The target is a RidA family protein from Pedobacter.

Target sequence: MKKISITAIAILFSIASYAQNLNDKPFSAFREAGGLIFLSGQVGVPAPSFDQEVNQVFEKINTILISAGSSMDKIITVTVYLKDFGQYAKFNTLYKNYFKPPFPSRTCIGIAHLPQKASVEITVTARK

Starting nanobody, numbered sequentially: EVQLVESGGGLVQAGGSLRLSCVASGIDINESIIAWYRQPPGNERDWVATIYSDKIRYADSVKGRFTVSRDNAKNTLYLQMNSLEPEDTATYYCWDVFEGIWGQGTLVTVSS

Co-folded model of the target and the binder:
Amino acid sequence: MKKISITAIAILFSIASYAQNLNDKPFSAFREAGGLIFLSGQVGVPAPSFDQEVNQVFEKINTILISAGSSMDKIITVTVYLKDFGQYAKFNTLYKNYFKPPFPSRTCIGIAHLPQKASVEITVTARK
Amino acid sequence: EVQLVESGGGLVQAGGSLRLSCVASGIDINESIIAWYRQPPGNERDWVATIYSDKIRYADSVKGRFTVSRDNAKNTLYLQMNSLEPEDTATYYCWDVFEGIWGQGTLVTVSS
Repeated sequence: MKKISITAIAILFSIASYAQNLNDKPFSAFREAGGLIFLSGQVGVPAPSFDQEVNQVFEKINTILISAGSSMDKIITVTVYLKDFGQYAKFNTLYKNYFKPPFPSRTCIGIAHLPQKASVEITVTARK
Repeated sequence: EVQLVESGGGLVQAGGSLRLSCVASGIDINESIIAWYRQPPGNERDWVATIYSDKIRYADSVKGRFTVSRDNAKNTLYLQMNSLEPEDTATYYCWDVFEGIWGQGTLVTVSS
């Protein structure tokens, strides 16, 4: 068993390095500071339709907020990145279903490209 | 290359117990947000429980009856289901929330 004792520190470094390679995204699902929760942007692909893509984005946001000890009704601000701005009116109709008034503040921006060929990406900041 | 595989479903009488497993590959479950969901026949998916780090949260409908645990050596998440009732009948899924990766599901049928 001298391999284990001699390389205990090296094994621990290797195990940590190996685990990080498996989960090697350079960003967190969320971070907390000052009583606020900041989410990474979420995409909802693959999805069979724009409607389902939007639903999957909000399903992810909701579940991440729950894991952080928050909820959808504690969202303060929303940033929306929308690839096809011809979908803006349809997006707003879908969007309303995920919130109760008063709505969060919002920025919605048209963009050229999103990761994974997504049509929409949304980030939120919420109270804890 | 993230993959989640559920197992342990089956037929059980009301009041019985069952333990589900979710074996993960391509991620470390200690560094992931993993949720259990269930889909009753003909209905939408319902949230059951979420684990992130050492924090576990449960839906009100399962609190006190269901317990989440994990085995880091096997990269496996468990859902222990006790005091099962017919309304717990569903296909149970584990979900890597941030990656958006679902398992294939395992069917639990609770007979009266």

All structures and outcomes here come from comparing computed predictions of the complex, not from measurement.

## Trial 1: CDR1 and CDR2 together

With I27P/Y52H/R57F, the modelled interface deteriorates sharply. In the starting nanobody, Tyr52 rests against target Phe30, Arg57 lies along target Ile66 and hydrogen-bonds to its backbone, and Ile27 only grazes the target. Phenylalanine cannot donate that hydrogen bond, but the variant has no reliable placement, and the three effects cannot be separated. The starting design remains the parent sequence.

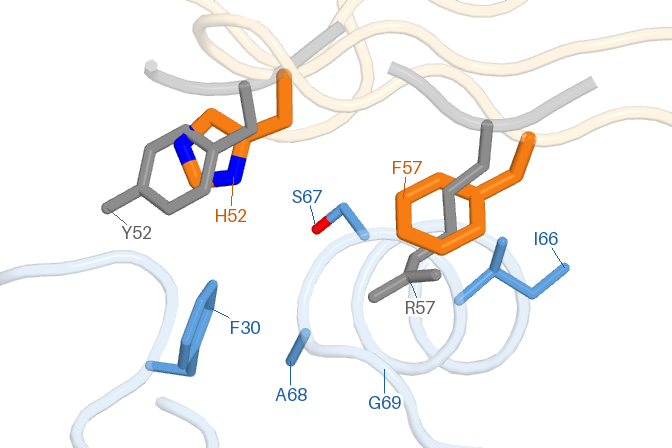
R57F and Y52H near target Phe30 and Ile66 to Gly69, with old side chains gray, new ones orange and target residues blue. In every panel, a dashed line is a polar contact in that particular model; the description keeps to bonds found in a majority of the models.

## Trial 2: Proline at 52

Y52P is expected to hurt and is dropped. It removes the CDR2 aromatic ring that meets target Phe30, and the nanobody's placement again becomes uncertain. The cause could be the missing ring, proline's constraint on the backbone, or both.

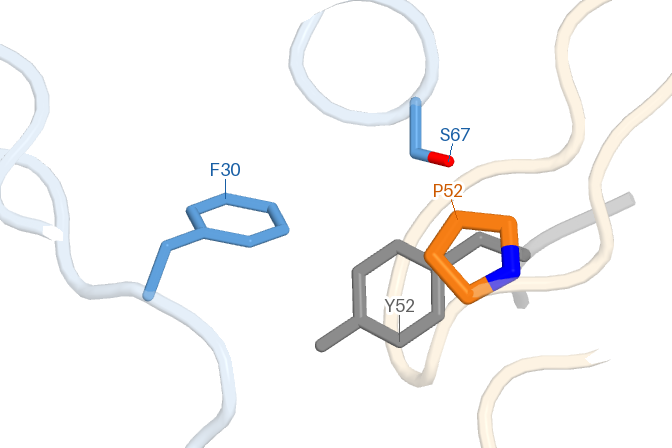
Y52P beside target Phe30 and Ser67.

## Trial 3: Aspartate at 99

E99D leaves the modelled interface essentially unchanged and is not kept. The shorter acid preserves the salt bridge from CDR3 to target Lys25. Elsewhere, binder Asp28 loses its backbone hydrogen bond to target Asn23, with no evident net cost.

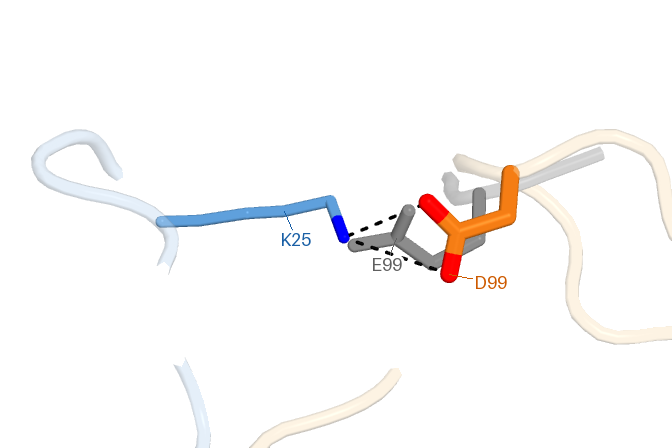
E99D next to target Lys25.

## Trial 4: Proline at 28

D28P is expected neither to help nor to hurt, so the parent sequence stands. This CDR1 position gives up its backbone hydrogen bond to target Asn23 and merely brushes Asn21. Meanwhile binder Tyr52 gains contact with target Ala29, and binder Arg57 with target Ser67, which may compensate.

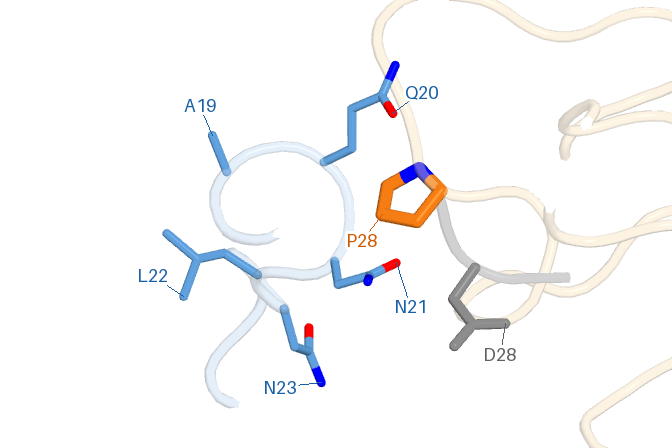
D28P alongside target residues Ala19 to Asn23.

## Trial 5: A mutation in each CDR

The modelled interface improves with D28T/K55R/F98L, which becomes the parent sequence. Binder Thr28 keeps the backbone hydrogen bond to target Asn23. In CDR2, Lys55 offered only a positive charge close to target Lys128. Arg55 has the same neighbour, but also lies against target Phe30, forms a salt bridge with Glu32 and hydrogen-bonds to the Ala68 backbone. Its flat guanidinium group suits this mix of aromatic and polar partners.

In CDR3, Phe98 touched target Lys25, Phe27 and Ala29. The smaller Leu98 retains Ala29 and adds a backbone hydrogen bond to target Lys60. Binder Tyr52 also reaches Ala29. Since the mutations arrive together, none can take the credit alone.

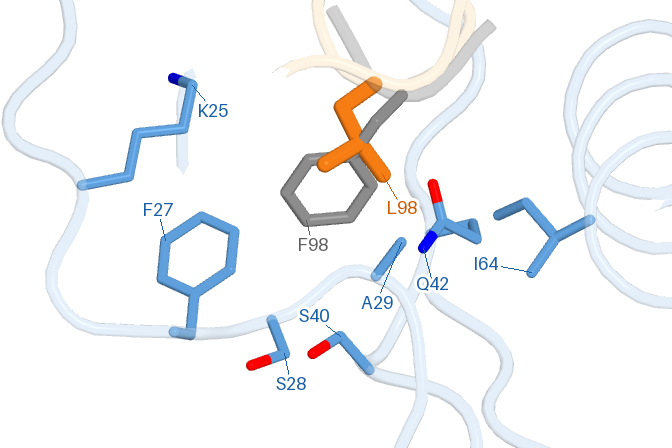
F98L among target Lys25, Phe27, Ala29, Gln42 and Ile64.

## Trial 6: Lysine at 57

R57K is expected to hurt, and arginine stays. Binder Arg57 spans target Ile66 and Ser67, whereas lysine touches only Ile66. Binder Tyr52 and Trp95 also lose contact with target Ala29 and Thr63, respectively, although binder Thr50 picks up Thr63. Charge is conserved, so arginine's shape and reach probably matter.

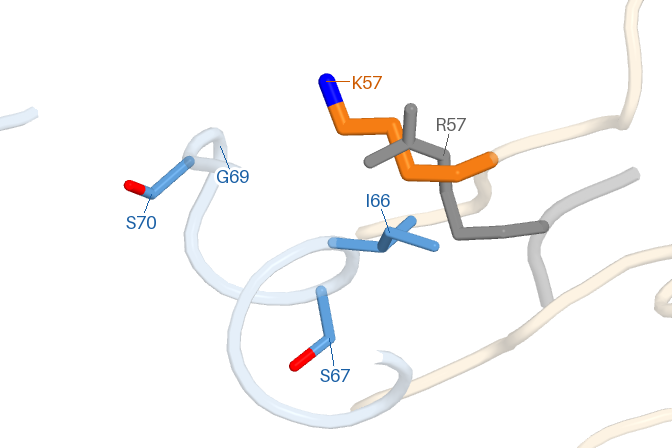
R57K by target Ile66, Ser67, Gly69 and Ser70.

## Trial 7: Tyrosine at 99

Under E99Y the modelled interface deteriorates, and the mutation is set aside. Tyrosine still leans on target Lys25 but cannot form the salt bridge. A new backbone hydrogen bond from binder Val97 to target Lys60 apparently fails to make up for exchanging an acid for a bulky ring.

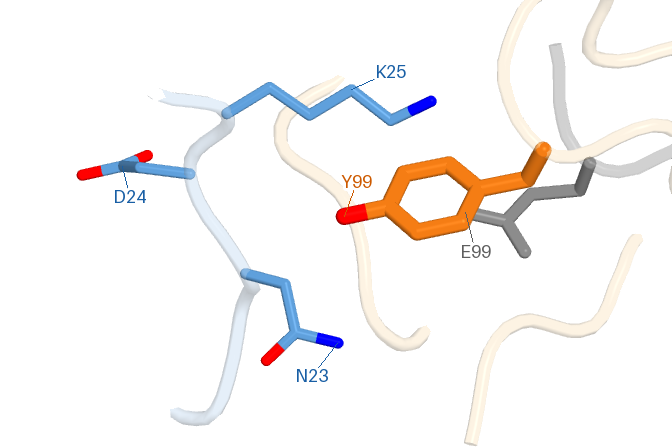
E99Y near target Asn23, Asp24 and Lys25.

## Trial 8: Glycine at 55

R55G is expected to hurt badly and is discarded. It deletes the side chain that engages target Phe30, Glu32 and Ala68, and no dependable arrangement of the complex emerges. Those lost contacts are one possible cause, but glycine may also loosen the CDR2 turn, and this trial cannot distinguish the two.

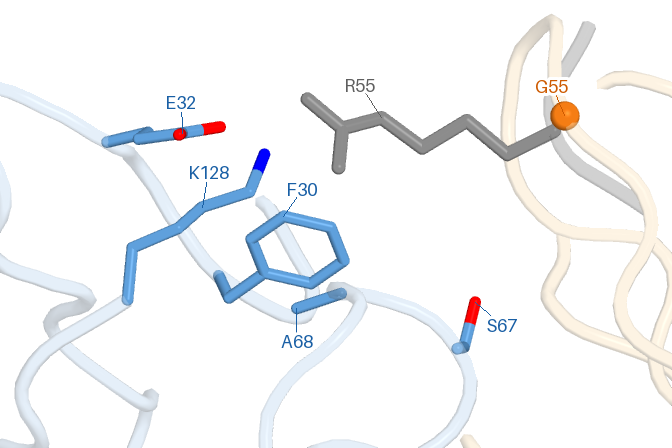
R55G laid onto the parent sequence's pose, near target Phe30, Glu32, Ala68 and Lys128.

## Trial 9: CDR1 and CDR3 together

T28Y/E31L/E99S makes little difference to the modelled interface and is not carried forward. Binder Tyr28 keeps the backbone hydrogen bond to target Asn23 and adds contact with Leu22, while binder Leu31 skims Asn23 just as glutamate did. Ser99 gives up the salt bridge to target Lys25 and finds no stable partner. Binder Arg57 gains target Gly69 as binder Tyr52 loses target Ala29. Gains may offset losses, but in this combination the acid at 99 appears dispensable.

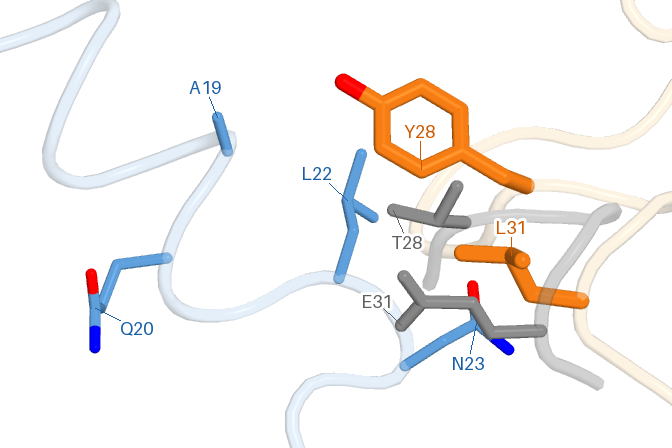
T28Y and E31L beside target Ala19, Gln20, Leu22 and Asn23.

## Trial 10: CDR2 and CDR3 together

The modelled interface deteriorates severely with R55N/V97F/L98R, so the parent sequence is retained. Binder Val97 normally sits against Lys60, Thr63 and Ile64 on a target helix, with binder Leu98 against target Ala29. Phenylalanine might crowd that helix, Arg98 brings positive charge near target lysines, and Asn55 cannot form a salt bridge with target Glu32. These remain guesses, because the variant cannot be placed reliably.

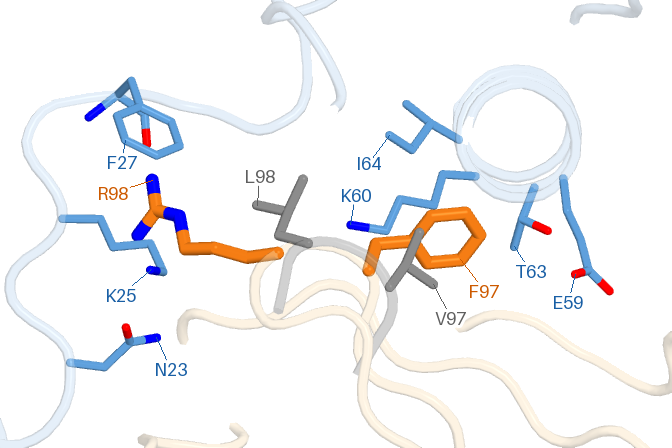
V97F and L98R laid onto the parent sequence's pose, near target Lys25, Phe27, Lys60, Thr63 and Ile64.

## Trial 11: Isoleucine at 50

T50I is expected to be neutral and is not adopted. Binder Thr50 touches target Ser67, and the larger, nonpolar isoleucine extends to Thr63 and Ile66 as well. There seems to be room here, but filling it brings no predicted advantage.

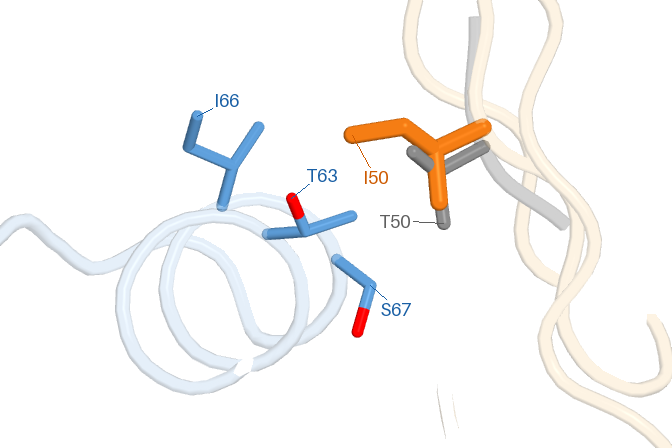
T50I facing target Thr63, Ile66 and Ser67.

## Trial 12: Leucine at 32

With S32L the modelled interface deteriorates, so serine stays. Binder Ser32 makes only glancing contact with target Asn23, and leucine has no consistent target partner. The contacts do not explain this result.

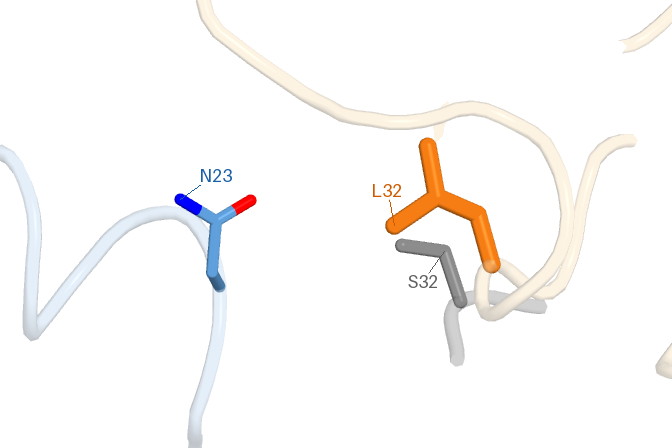
S32L near target Asn23.

## Trial 13: Revisiting aspartate at 99

E99D is now expected to help greatly and joins the parent sequence. Aspartate again preserves the salt bridge to target Lys25, and this time binder Val2 gains contact with target Asn23. The same mutation was neutral in trial 3, so its benefit depends on the D28T/K55R/F98L background. Perhaps the shorter acid seats CDR3 better beside Leu98 than beside Phe98, though the contacts hardly account for so large an effect.

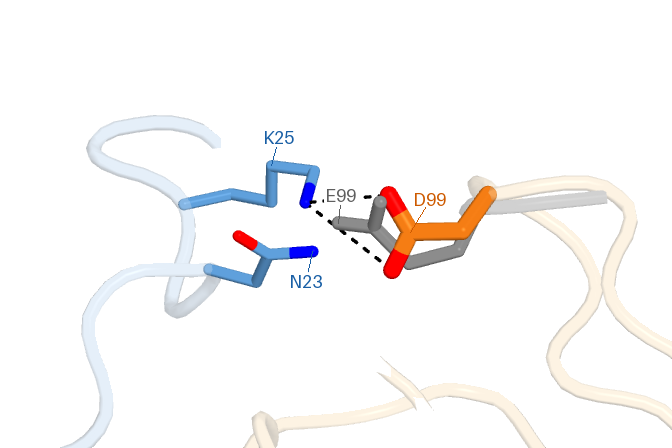
E99D with target Asn23 and Lys25.

## Trial 14: Tryptophan at 98

L98W makes the modelled interface deteriorate steeply and is rejected. Tryptophan keeps leucine's contact with target Ala29 and the backbone hydrogen bond to Lys60, and also reaches target Lys25, Phe27, Ser40 and Gln42. However, binder Val2 loses target Asn23. The large indole may shift how the nanobody sits, so a wider local footprint need not mean a better fit.

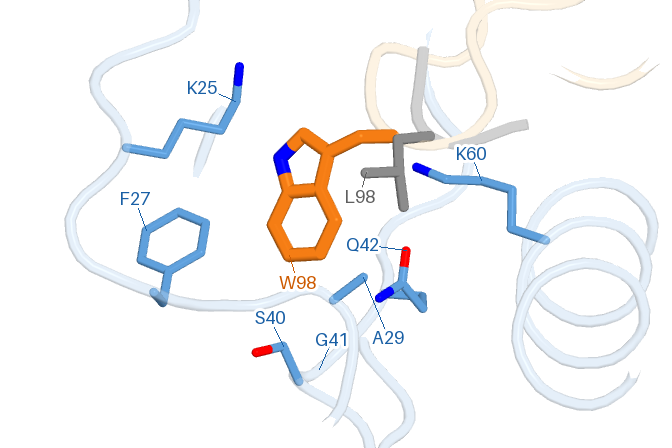
L98W among target Lys25, Phe27, Ala29, Ser40, Gln42 and Lys60.

## Trial 15: Leucine at 33

I33L improves the modelled interface and enters the parent sequence. Binder Ile33 touches target Ile64, while leucine holds that contact and adds Ser67. The two side chains are the same size, so branching farther from the backbone probably suits this helix surface better.

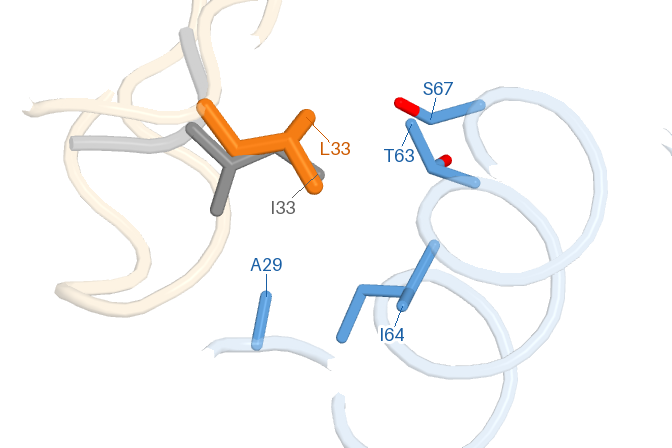
I33L near target Ala29, Thr63, Ile64 and Ser67.

## Trial 16: Threonine at 55

The modelled interface holds about level with R55T, and arginine is retained. Threonine gives up target Phe30 and the Glu32 salt bridge and only grazes Ser67, but it also removes the positive charge near target Lys128. Arginine's contacts are therefore not essential in this background. Glycine's effect in trial 8 may owe more to backbone flexibility, although the parent sequence has changed since then.

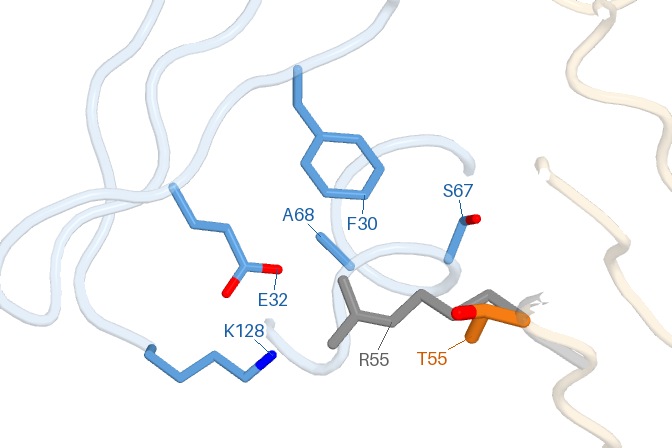
R55T near target Phe30, Glu32, Ser67, Ala68 and Lys128.

## The final design

The best design carries D28T/I33L/K55R/F98L/E99D. Its modelled interface is greatly improved over the start and is predicted with confidence.

Final sequence: EVQLVESGGGLVQAGGSLRLSCVASGITINESLIAWYRQPPGNERDWVATIYSDRIRYADSVKGRFTVSRDNAKNTLYLQMNSLEPEDTATYYCWDVLDGIWGQGTLVTVSS

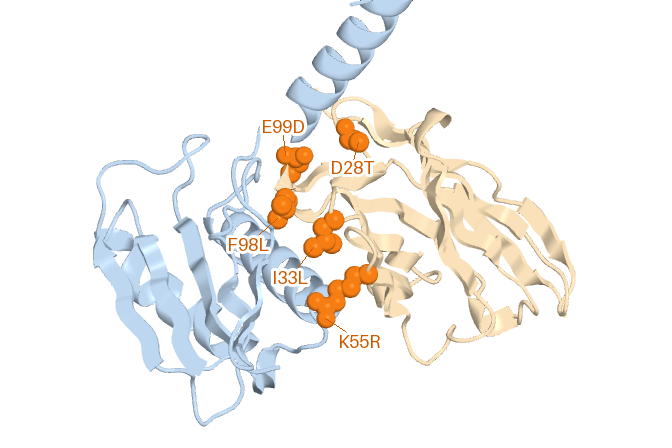
The whole final complex, with the target pale blue, the binder pale orange and side chains that differ from the start as orange spheres.

## What this target wants

The predictions favor a largely nonpolar surface against the target helix from Glu59 to Ser67, supplied by binder Leu33, Trp47, Trp95 and Val97, with Tyr37 hydrogen-bonding to target Thr63. Of these, only position 33 is tested alone, and leucine is preferred to isoleucine.

In CDR2, they favor Tyr52 against target Ala29 and Phe30, and Arg57 at the helix end, where it hydrogen-bonds to the backbone of target Ile66 and Ser67. Binder position 55 accepts either arginine, which pairs with target Glu32, or threonine. In CDR3, the favored combination is a medium-sized hydrophobic residue, Leu98, beside a short acid, Asp99, that pairs with target Lys25. Binder positions 28 and 50 look tolerant.

The predictions argue against proline at binder position 52, glycine at 55, lysine at 57, leucine at 32, tryptophan at 98 and tyrosine at 99. They reward fit over added bulk, and they show that a neutral mutation can be worth retrying once other positions have changed.